# Mutating an antibody Fv against a BON domain-containing protein

The target was a BON domain-containing protein from a Gammaproteobacteria bacterium, possibly just one domain of it. The site comprised a helix face and the strand beside it. Structures and binding effects were all predicted from modelled interfaces, not measured.

Target sequence: MVGSEGRTIGEYTDDRGIHTIVKVRLIKEASILARRINVDVHKGVVTLYGRVRSESERRRAKELVVTVKGVTTVEDRLLVRP

Starting Fv: VH: QVQLVQSGAEVKKPGSSVKVSCKASGGSLKSYFISWVRQAPGQGLEWMGWILAEFGIPNYAQKFQGRVIITADESSNTAYMELNSLKSEDTAVYYCAKIELEEDKERGTTRLSNFSIWGQGTMVTVSS VL: DIVLTQTPLSLPVSLGDQASISCRSSQSLLESNGDDSLHWYLQKPGQSPKLLIYKVSNRHSGVPDRFSGSGSGTDFTLKISRVEAEDLGVYFCSQGVASNTDTFGAGTKLELK

Predicted structure:
């Protein structure tokens, strides 16, 4: 069903929905240790903080998060701790 | 020197499907966000969707949701856009374009930005 | 959804004229980081669009300095100080890629009188 605002059921992406989708995608990606990554969402801005094992993991996390509908900007506050 | 080279023009009947290819050269598609944009004759530009090739994650414009399938094949360095259930109003030139990922190191921010590199376009004509 | 409104839709000029093209957004394009996410493209006859100016005022590589962009929030302008034949074509403004509301203005055709 498509609503008058151009959204469908299940495609609504408020901050809670964005947060959930981001967490799920990070967890599913084998090259990312999601349990060390914390996620805050505010009006489509996603802040990533915590730890990643490499610069490559940092980059992959940001690229993956920017794919989530409703995300406009990723704020990277991750620390690289090998 | 990254270039996007698209497949040739196609003539299709209403109700059929078309699949347009977009091959990257001078760089690996793996790290690219590829967008698809169409332009009906004498009209403006209409965004259809994009894909992050490495993860195979597409995002579709609502107008095309359910009719468009965007994919990428890293082994052939090629992205694809398939549009189903064609109608005469789907007659257009279809473009692929590389989306720039903007990073601001001082602010620590990352976001998708402009369409920096465009393919040459593929004319798709839908006529009975 | 954000609507981009370009004026004029057709801009007849003589070579050497100054040209000015407006793009107005239905909502502010100012991002949390202080940048406006508005871009300009030129499509010459028979060609694909090409990036001209990004983030309001930044010229893309190889774009001559006779092109300049300005504006903020909801009102943006592209100026050409002295129109040359190679500048003829359709100019599009655009906003955003990461949202499900990527949009283009309808275009402004720069053409000879």
């Amino acid at each position: 069903m498509v609503g008058s605002e151009g959204r469908t059921i299940g495609e609504y992406t408020d901050d809670r929905g964005i947060h959930t989708i981001v967490k799920v995608r990070l967890i599913k990606e084998a090259s990312i240790l999601a349990r060390r990554i914390n996620v805050d969402v505010h009006k489509g801005v996603v802040t990533l903080y915590g730890r990643v094992r490499s610069e490559s993991e940092r980059r992959r996390a940001k690229e993956l998060v920017v794919t989530v509908k409703g995300v406009t900007t990723v704020e990277d506050r991750l620390l690289v701790r090998p | 020197q990254v270039q996007l080279v698209q497949s040739g023009a196609e003539v299709k009947k209403p109700g059929s499907s078309v699949k347009v290819s977009c091959k990257a050269s001078g760089g690996s598609l793996k790290s690219y966000f590829i967008s698809w944009v169409r332009q009906a004759p004498g009209q403006g530009l209409e965004w259809m969707g994009w894909i992050l090739a490495e993860f195979g994650i597409p995002n579709y414009a609502q107008k095309f949701q359910g009719r468009v399938i965007i994919t990428a094949d890293e082994s052939s360095n090629t992205a694809y856009m398939e549009l189903n259930s064609l109608k005469s109003e789907d007659t257009a030139v279809y473009y692929c374009a590389k989306i720039e990922l903007e990073e601001d190191k001082e602010r620590g921010t990352t976001r998708l930005s402009n369409f920096s590199i465009w393919g040459q376009g593929t004319m798709v004509t839908v006529s009975s | 959804d954000i609507v981009l409104t370009q004026t004029p839709l057709s801009l007849p000029v003589s070579l050497g004229d100054q040209a000015s093209i407006s793009c107005r957004s239905s909502q502010s394009l100012l991002e949390s980081n202080g940048d406006d996410s508005l871009h300009w493209y030129l499509q010459k006859p028979g060609q694909s669009p090409k990036l001209l100016i990004y983030k309001v005022s930044n010229r893309h590589s190889g774009v001559p300095d006779r092109f300049s962009g300005s504006g903020s929030g909801t009102d943006f302008t592209l100026k050409i100080s002295r129109v040359e034949a190679e500048d003829l074509g359709v100019y599009f403004c655009s906003q955003g890629v990461a949202s499900n509301t990527d949009t283009f203005g309808a275009g402004t055709k720069l053409e000879l009188k």

Numbering runs sequentially along each chain, not by an antibody scheme. Binder residues are marked VH or VL, and unmarked residues are the target's.

Initially, VH Phe33 and CDR-H2 covered the helix around Glu63, Val66 and Thr67, while CDR-H3 made backbone hydrogen bonds to the strand at Val74 and Asp76. This design was the first incumbent, the best so far, on which mutants were built and against which they were compared.

## 1. VH Glu54Arg

Once VH Glu54Arg was made, the predicted interaction stayed about level, and the incumbent remained. The glutamate had formed a salt bridge with Arg60 while lying near the like-charged Glu63. Arginine paired with Glu63 instead, apparently an even trade at a spot offering both charges.

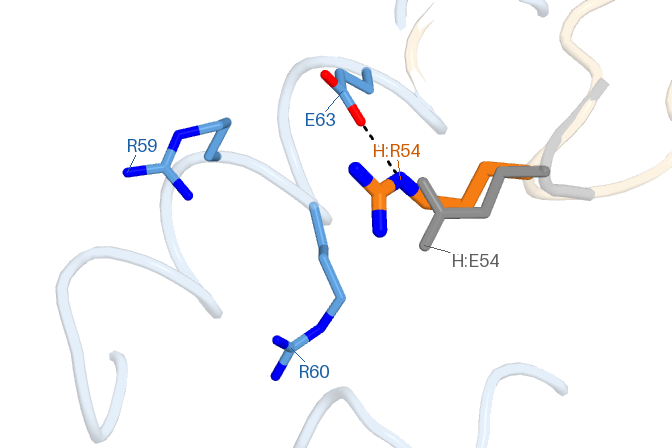
VH Glu54Arg near Arg59, Arg60 and Glu63, with the old side chain gray, the new one orange and target residues blue. Each close-up shows one of several predicted models, with close polar atoms joined by dashes; the description keeps to bonds found in a majority of the models.

## 2. VH Leu52Tyr + Asn59Asp + Arg111His

The predicted grip of VH Leu52Tyr + Asn59Asp + Arg111His loosened sharply, and the mutant was dropped. VH Leu52 had rested on Glu63 and Thr67, and VH Arg111 on Thr73, while VH Asn59 had no stable partner. The mutant could not be placed reliably. Tyrosine may have crowded the helix, but its effect was not isolated.

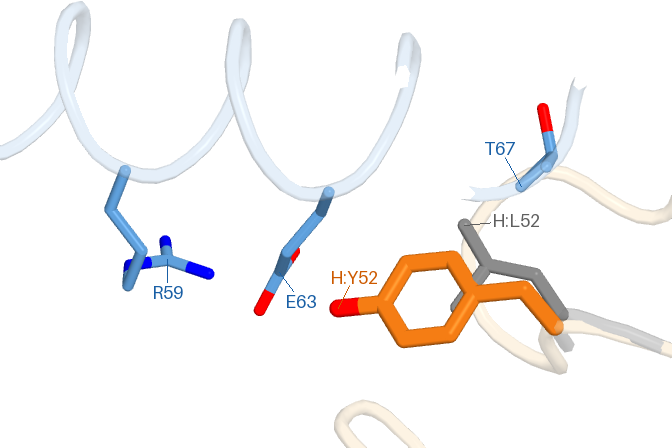
VH Leu52Tyr, overlaid on the incumbent's pose, near Arg59, Glu63 and Thr67.

## 3. VH Gly108Asp

According to the prediction, VH Gly108Asp bound worse than the incumbent, which stayed. The backbone hydrogen bond to Asp76 survived, but the new side chain lay against that same residue. Adjacent carboxylates, or the loss of glycine's flexibility, probably outweighed the contacts gained elsewhere.

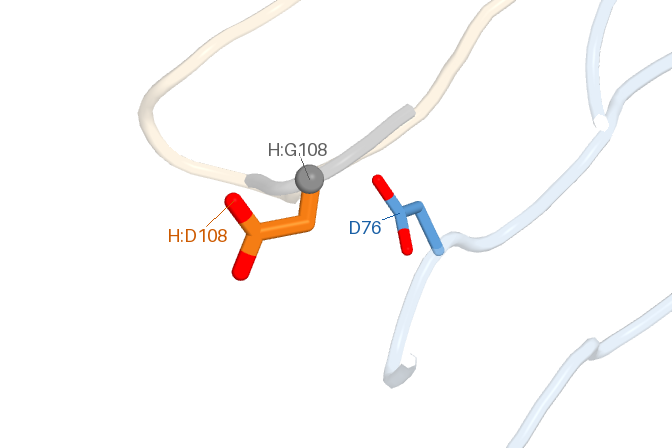
VH Gly108Asp beside Asp76.

## 4. VH Leu52Ala

Our model estimated that VH Leu52Ala greatly boosted binding, making it the new incumbent. Alanine gave up leucine's contact with Glu63 and only grazed Thr67. However, VH Phe55 and VH Leu101 now reached Glu63, and VH Asn59 hydrogen-bonded to the Thr67 backbone. Removing bulk seemingly let the neighbours settle onto the helix.

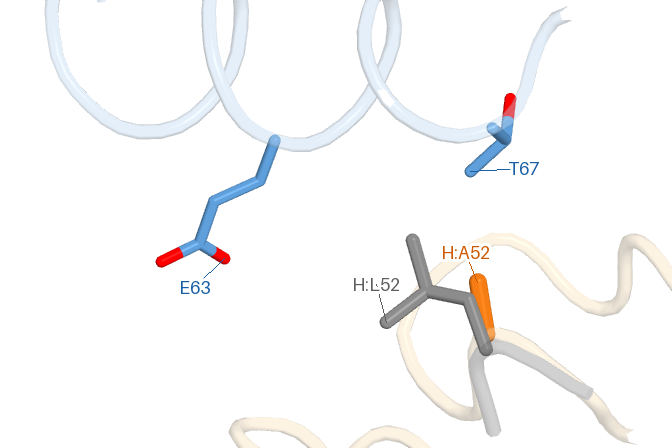
VH Leu52Ala near Glu63 and Thr67.

## 5. VH Ile57Gln + Leu101Trp + VL Ser99Tyr

With VH Ile57Gln + Leu101Trp + VL Ser99Tyr applied, predicted binding went far down, so the incumbent stood. VH Ile57 had touched Arg25, VH Leu101 had touched Glu63, and VL Ser99 had skimmed the stretch from Val66 to Val71. No dependable pose emerged, perhaps because the two large rings did not fit.

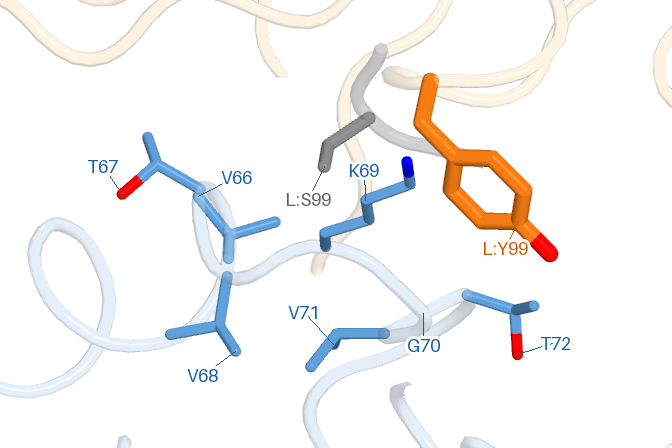
VL Ser99Tyr beside target residues Val66 through Thr72.

## 6. VH Phe33Tyr + Glu54Arg + VL Val97Phe

Once VH Phe33Tyr + Glu54Arg + VL Val97Phe were made, the predicted interaction was strengthened, and this became the incumbent. VH Tyr33 kept the Val66 contact, lost that with Thr67 and hydrogen-bonded to the Glu63 backbone. VH Arg54 moved the salt bridge from Arg60 to Glu63, while VL position 97 still lacked a steady partner. The arginine alone had been neutral earlier, and no single mutation could be credited.

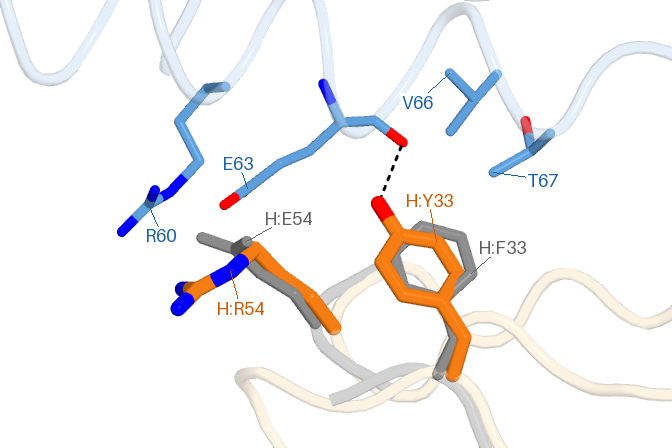
VH Phe33Tyr + Glu54Arg with Arg60, Glu63, Val66 and Thr67.

## 7. VH Pro58Thr + VL Glu31Asp + Ala98Tyr

The modelled grip of VH Pro58Thr + VL Glu31Asp + Ala98Tyr tightened, and the mutant became the incumbent. VH position 58 stayed out of steady contact, and VL position 31 remained marginal. VL Tyr98 lay on Gly70 and Thr72, where alanine had made no lasting contact, and VL Phe97 and VH Arg111 also engaged Thr72. Covering this loop plausibly helped, although the tyrosine was not tested alone.

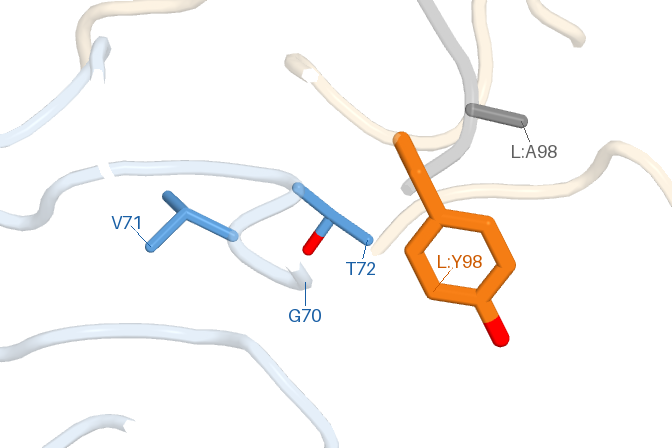
VL Ala98Tyr near Gly70, Val71 and Thr72.

## 8. VH Tyr33Phe

According to the prediction, VH Tyr33Phe bound much like the incumbent, which was retained. The hydrogen bond to Glu63 vanished, but the ring held Val66 and regained Thr67, and VH Glu103 formed a salt bridge with Lys62. The hydroxyl therefore seemed dispensable.

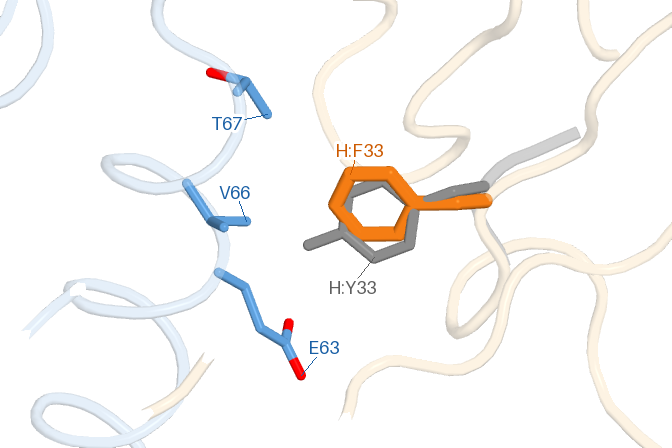
VH Tyr33Phe with Glu63, Val66 and Thr67.

## 9. VH Tyr33Lys + Phe55Tyr + Leu112Phe

Our model estimated that VH Tyr33Lys + Phe55Tyr + Leu112Phe greatly diminished binding, and they were discarded. VH Lys33 kept neither of tyrosine's contacts. VH Tyr55 hydrogen-bonded to Glu63 but left Arg60, and VH Phe112 added Thr67 to its Val66 contact. Losing the ring over hydrophobic Val66 was one likely cost.

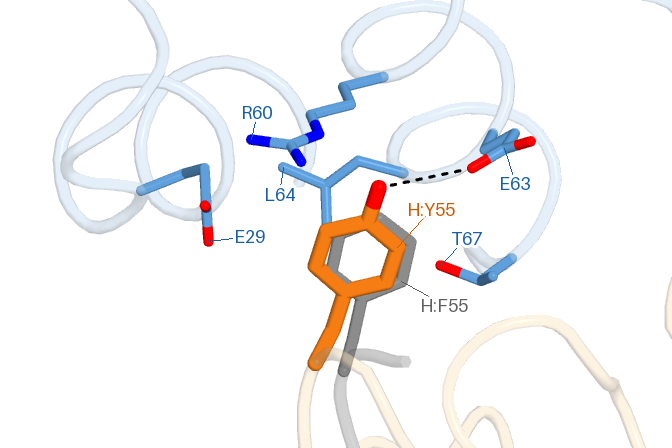
VH Phe55Tyr among Glu29, Arg60, Glu63, Leu64 and Thr67.

## 10. VH Ile57Trp + Asn59His + Thr109Trp

With VH Ile57Trp + Asn59His + Thr109Trp applied, computed binding fell steeply, leaving the incumbent in place. VH Trp57 kept Arg25 and exchanged Thr67 for Leu64, while the other two positions retained their partners. The contacts did not explain so large a drop.

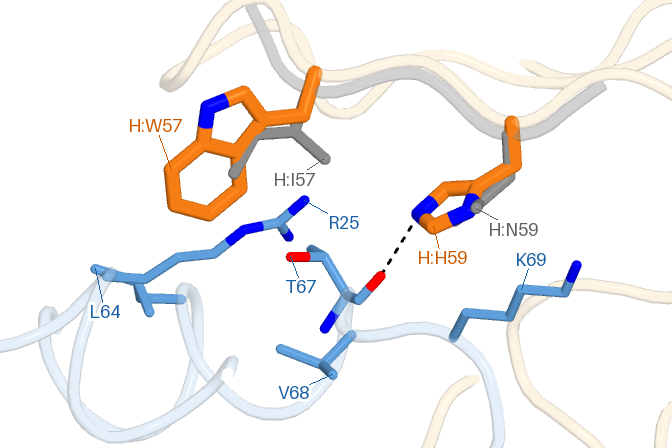
VH Ile57Trp + Asn59His with Arg25, Leu64, Thr67, Val68 and Lys69.

## 11. VH Thr110Ser + VL Phe97Ile + Ser99Leu

Once VH Thr110Ser + VL Phe97Ile + Ser99Leu were made, the predicted interaction was undermined, and the incumbent stayed. VH Ser110 preserved the backbone bond to Val74, but VL Ile97 scarcely reached Thr72. VL Ser99 had hydrogen-bonded to the backbones of Val66, Val68 and Val71, and leucine lost all these bonds. A small hydroxyl side chain probably suited the backbone exposed at the helix end.

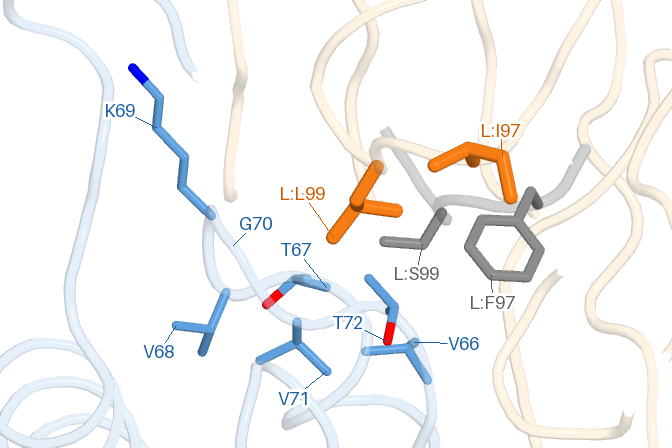
VL Phe97Ile + Ser99Leu beside target residues Val66 through Thr72.

## 12. VH Arg54Ile + Glu103Asp + VL Ser99Thr

The predicted grip of VH Arg54Ile + Glu103Asp + VL Ser99Thr loosened, so it was set aside. VH Ile54 still touched Arg60 but could form no salt bridge, and VH position 103 stayed marginal to Lys62. VL Thr99 kept most of serine's bonds, though not that to Val68, and VL Asn100 lost its bond to Gly70. Either region could have been responsible.

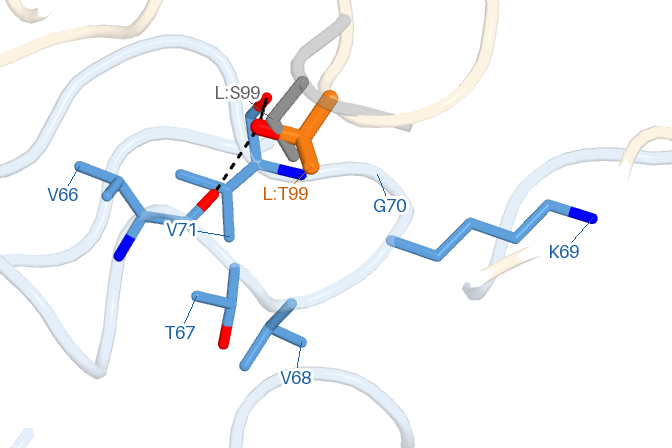
VL Ser99Thr beside target residues Val66 through Val71.

## 13. VH Thr110Met

According to the prediction, VH Thr110Met bound about as well as the incumbent, which remained. Methionine kept the backbone bond to Val74 and reached Lys62 and Glu63, while VH Leu101 slipped off Val66. The backbone appeared to matter more here than the side chain.

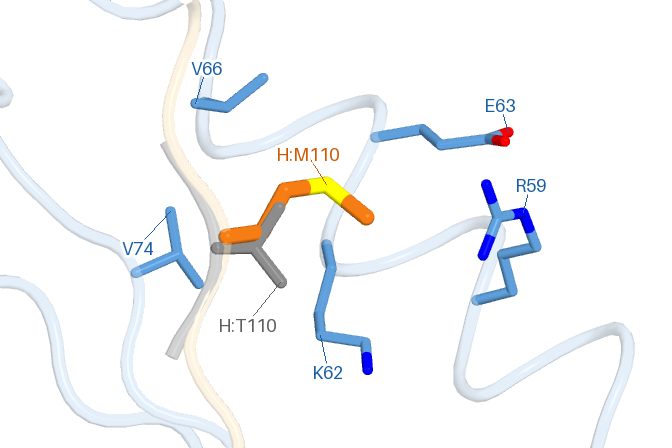
VH Thr110Met with Arg59, Lys62, Glu63, Val66 and Val74.

## 14. VH Phe55Tyr + VL Ser32Gly + Ser99Asn

Our model estimated that VH Phe55Tyr + VL Ser32Gly + Ser99Asn diminished binding, and they were not kept. VH Tyr55 gained a hydrogen bond to Glu63 but left Glu29 and Arg60. VL position 32 was peripheral throughout. VL Asn99 traded serine's network for contacts with Gly70 and Thr72, suggesting that polarity alone was insufficient there.

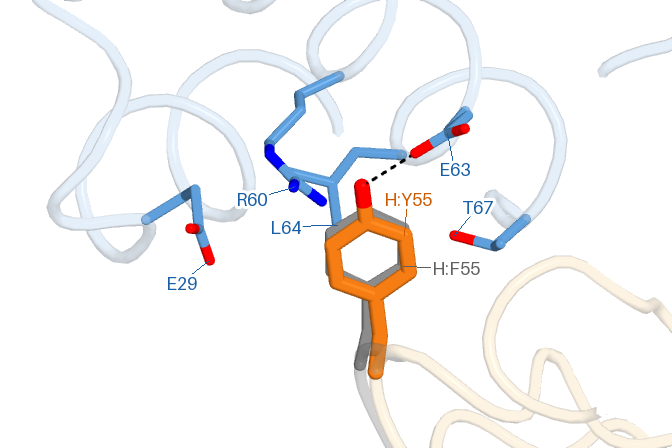
VH Phe55Tyr with Glu29, Arg60, Glu63, Leu64 and Thr67.

## 15. VH Tyr33Asp

With VH Tyr33Asp applied, predicted binding went far down, and the incumbent stood. No reliable pose was found. Aspartate removed the ring from Val66 and would have put negative charge near Glu63, both plausible penalties.

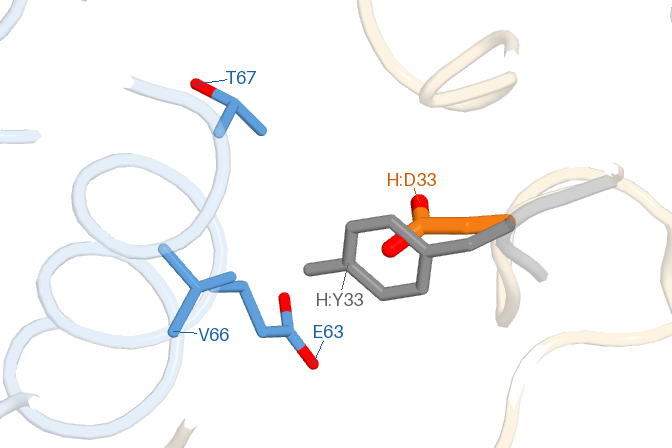
VH Tyr33Asp, overlaid on the incumbent's pose, near Glu63, Val66 and Thr67.

## 16. VH Thr110Pro

Once VH Thr110Pro was made, the predicted interaction was severely undermined, and the mutant was dropped. Its placement was uncertain. Proline lacks an amide hydrogen and restricts the backbone, so it probably broke the pairing with Val74 that threonine, serine and methionine had all supported.

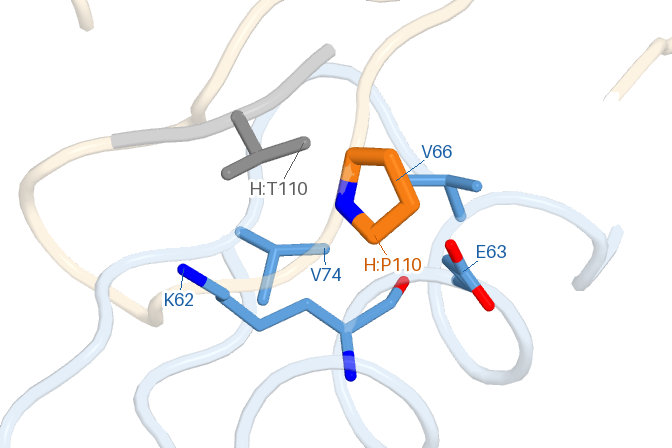
VH Thr110Pro, overlaid on the incumbent's pose, near Lys62, Glu63, Val66 and Val74.

## 17. VH Tyr33Leu + Thr110Asp + VL Asn100His

The computed grip of VH Tyr33Leu + Thr110Asp + VL Asn100His loosened drastically, and the incumbent stayed. The mutations struck contacts with the helix, the strand at Val74, and the loop at Lys69 and Gly70, respectively. Without a trustworthy pose, their effects could not be separated.

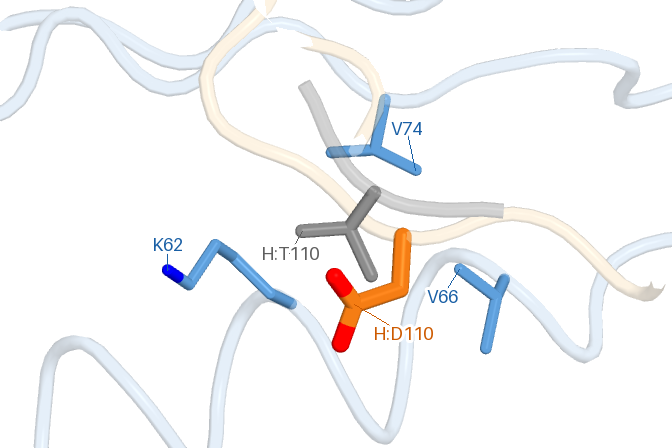
VH Thr110Asp, overlaid on the incumbent's pose, near Lys62, Val66 and Val74.

## 18. VH Arg54Glu + Thr109Ile + VL Phe97Tyr

According to the prediction, VH Arg54Glu + Thr109Ile + VL Phe97Tyr bound far worse and was rejected. VH Glu54 paired with Arg60 again, close to the like-charged Glu63. VH Ile109 kept Thr73 but lost Glu75. VL Tyr97 stayed on Thr72, whereas VH Arg111 left it. Since the charge swap alone had once been neutral, the losses at Glu75 and Thr72 may have contributed.

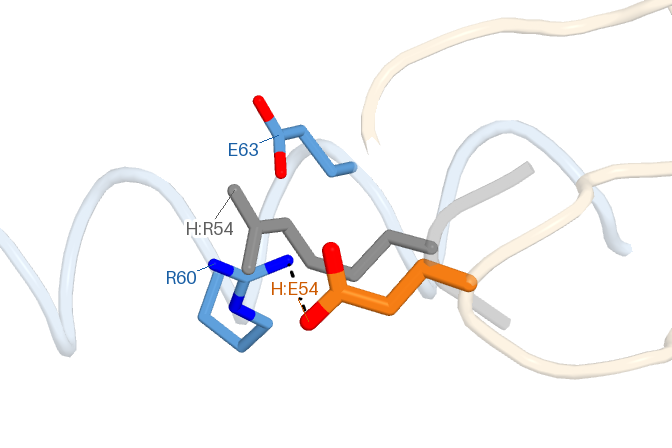
VH Arg54Glu with Arg60 and Glu63.

## What the predictions favored

Mutant 7 was the best design, with a confidently modelled interface and far better predicted binding than the start. It carried VH Phe33Tyr + Leu52Ala + Glu54Arg + Pro58Thr and VL Glu31Asp + Val97Phe + Ala98Tyr.

Final Fv: VH: QVQLVQSGAEVKKPGSSVKVSCKASGGSLKSYYISWVRQAPGQGLEWMGWIAARFGITNYAQKFQGRVIITADESSNTAYMELNSLKSEDTAVYYCAKIELEEDKERGTTRLSNFSIWGQGTMVTVSS VL: DIVLTQTPLSLPVSLGDQASISCRSSQSLLDSNGDDSLHWYLQKPGQSPKLLIYKVSNRHSGVPDRFSGSGSGTDFTLKISRVEAEDLGVYFCSQGFYSNTDTFGAGTKLELK

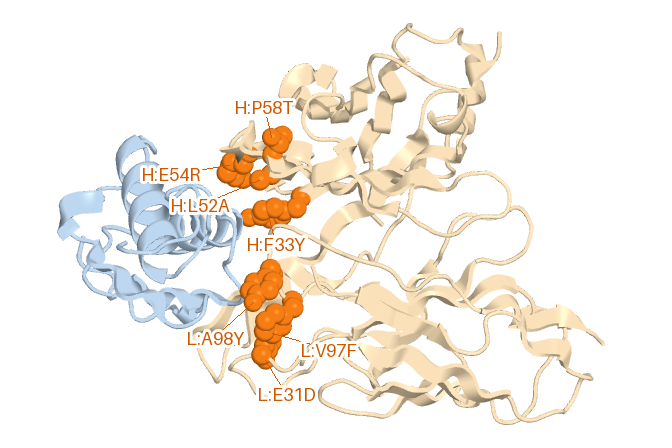
The final complex, with the target pale blue, the binder pale orange and side chains that differ from the start as orange spheres.

On the helix, the predictions favored an aromatic ring at VH 33 over Val66 and a small residue at VH 52, which gave the clearest single gain. The best design also used VH Phe55 and VH Arg54 around Arg60 and Glu63, although arginine alone showed no advantage.

On the strand, they favored glycine over aspartate at VH 108 and a residue at VH 110 able to pair its backbone with Val74. On the connecting loop, they favored VL Ser99 for backbone hydrogen bonds, with rings at VL 97 and 98 against Thr72, though that evidence came from combined mutations.

The predictions argued against charge at VH 33, aspartate at VH 108 and proline at VH 110, and less certainly against bulk at VH 52 or VL 99.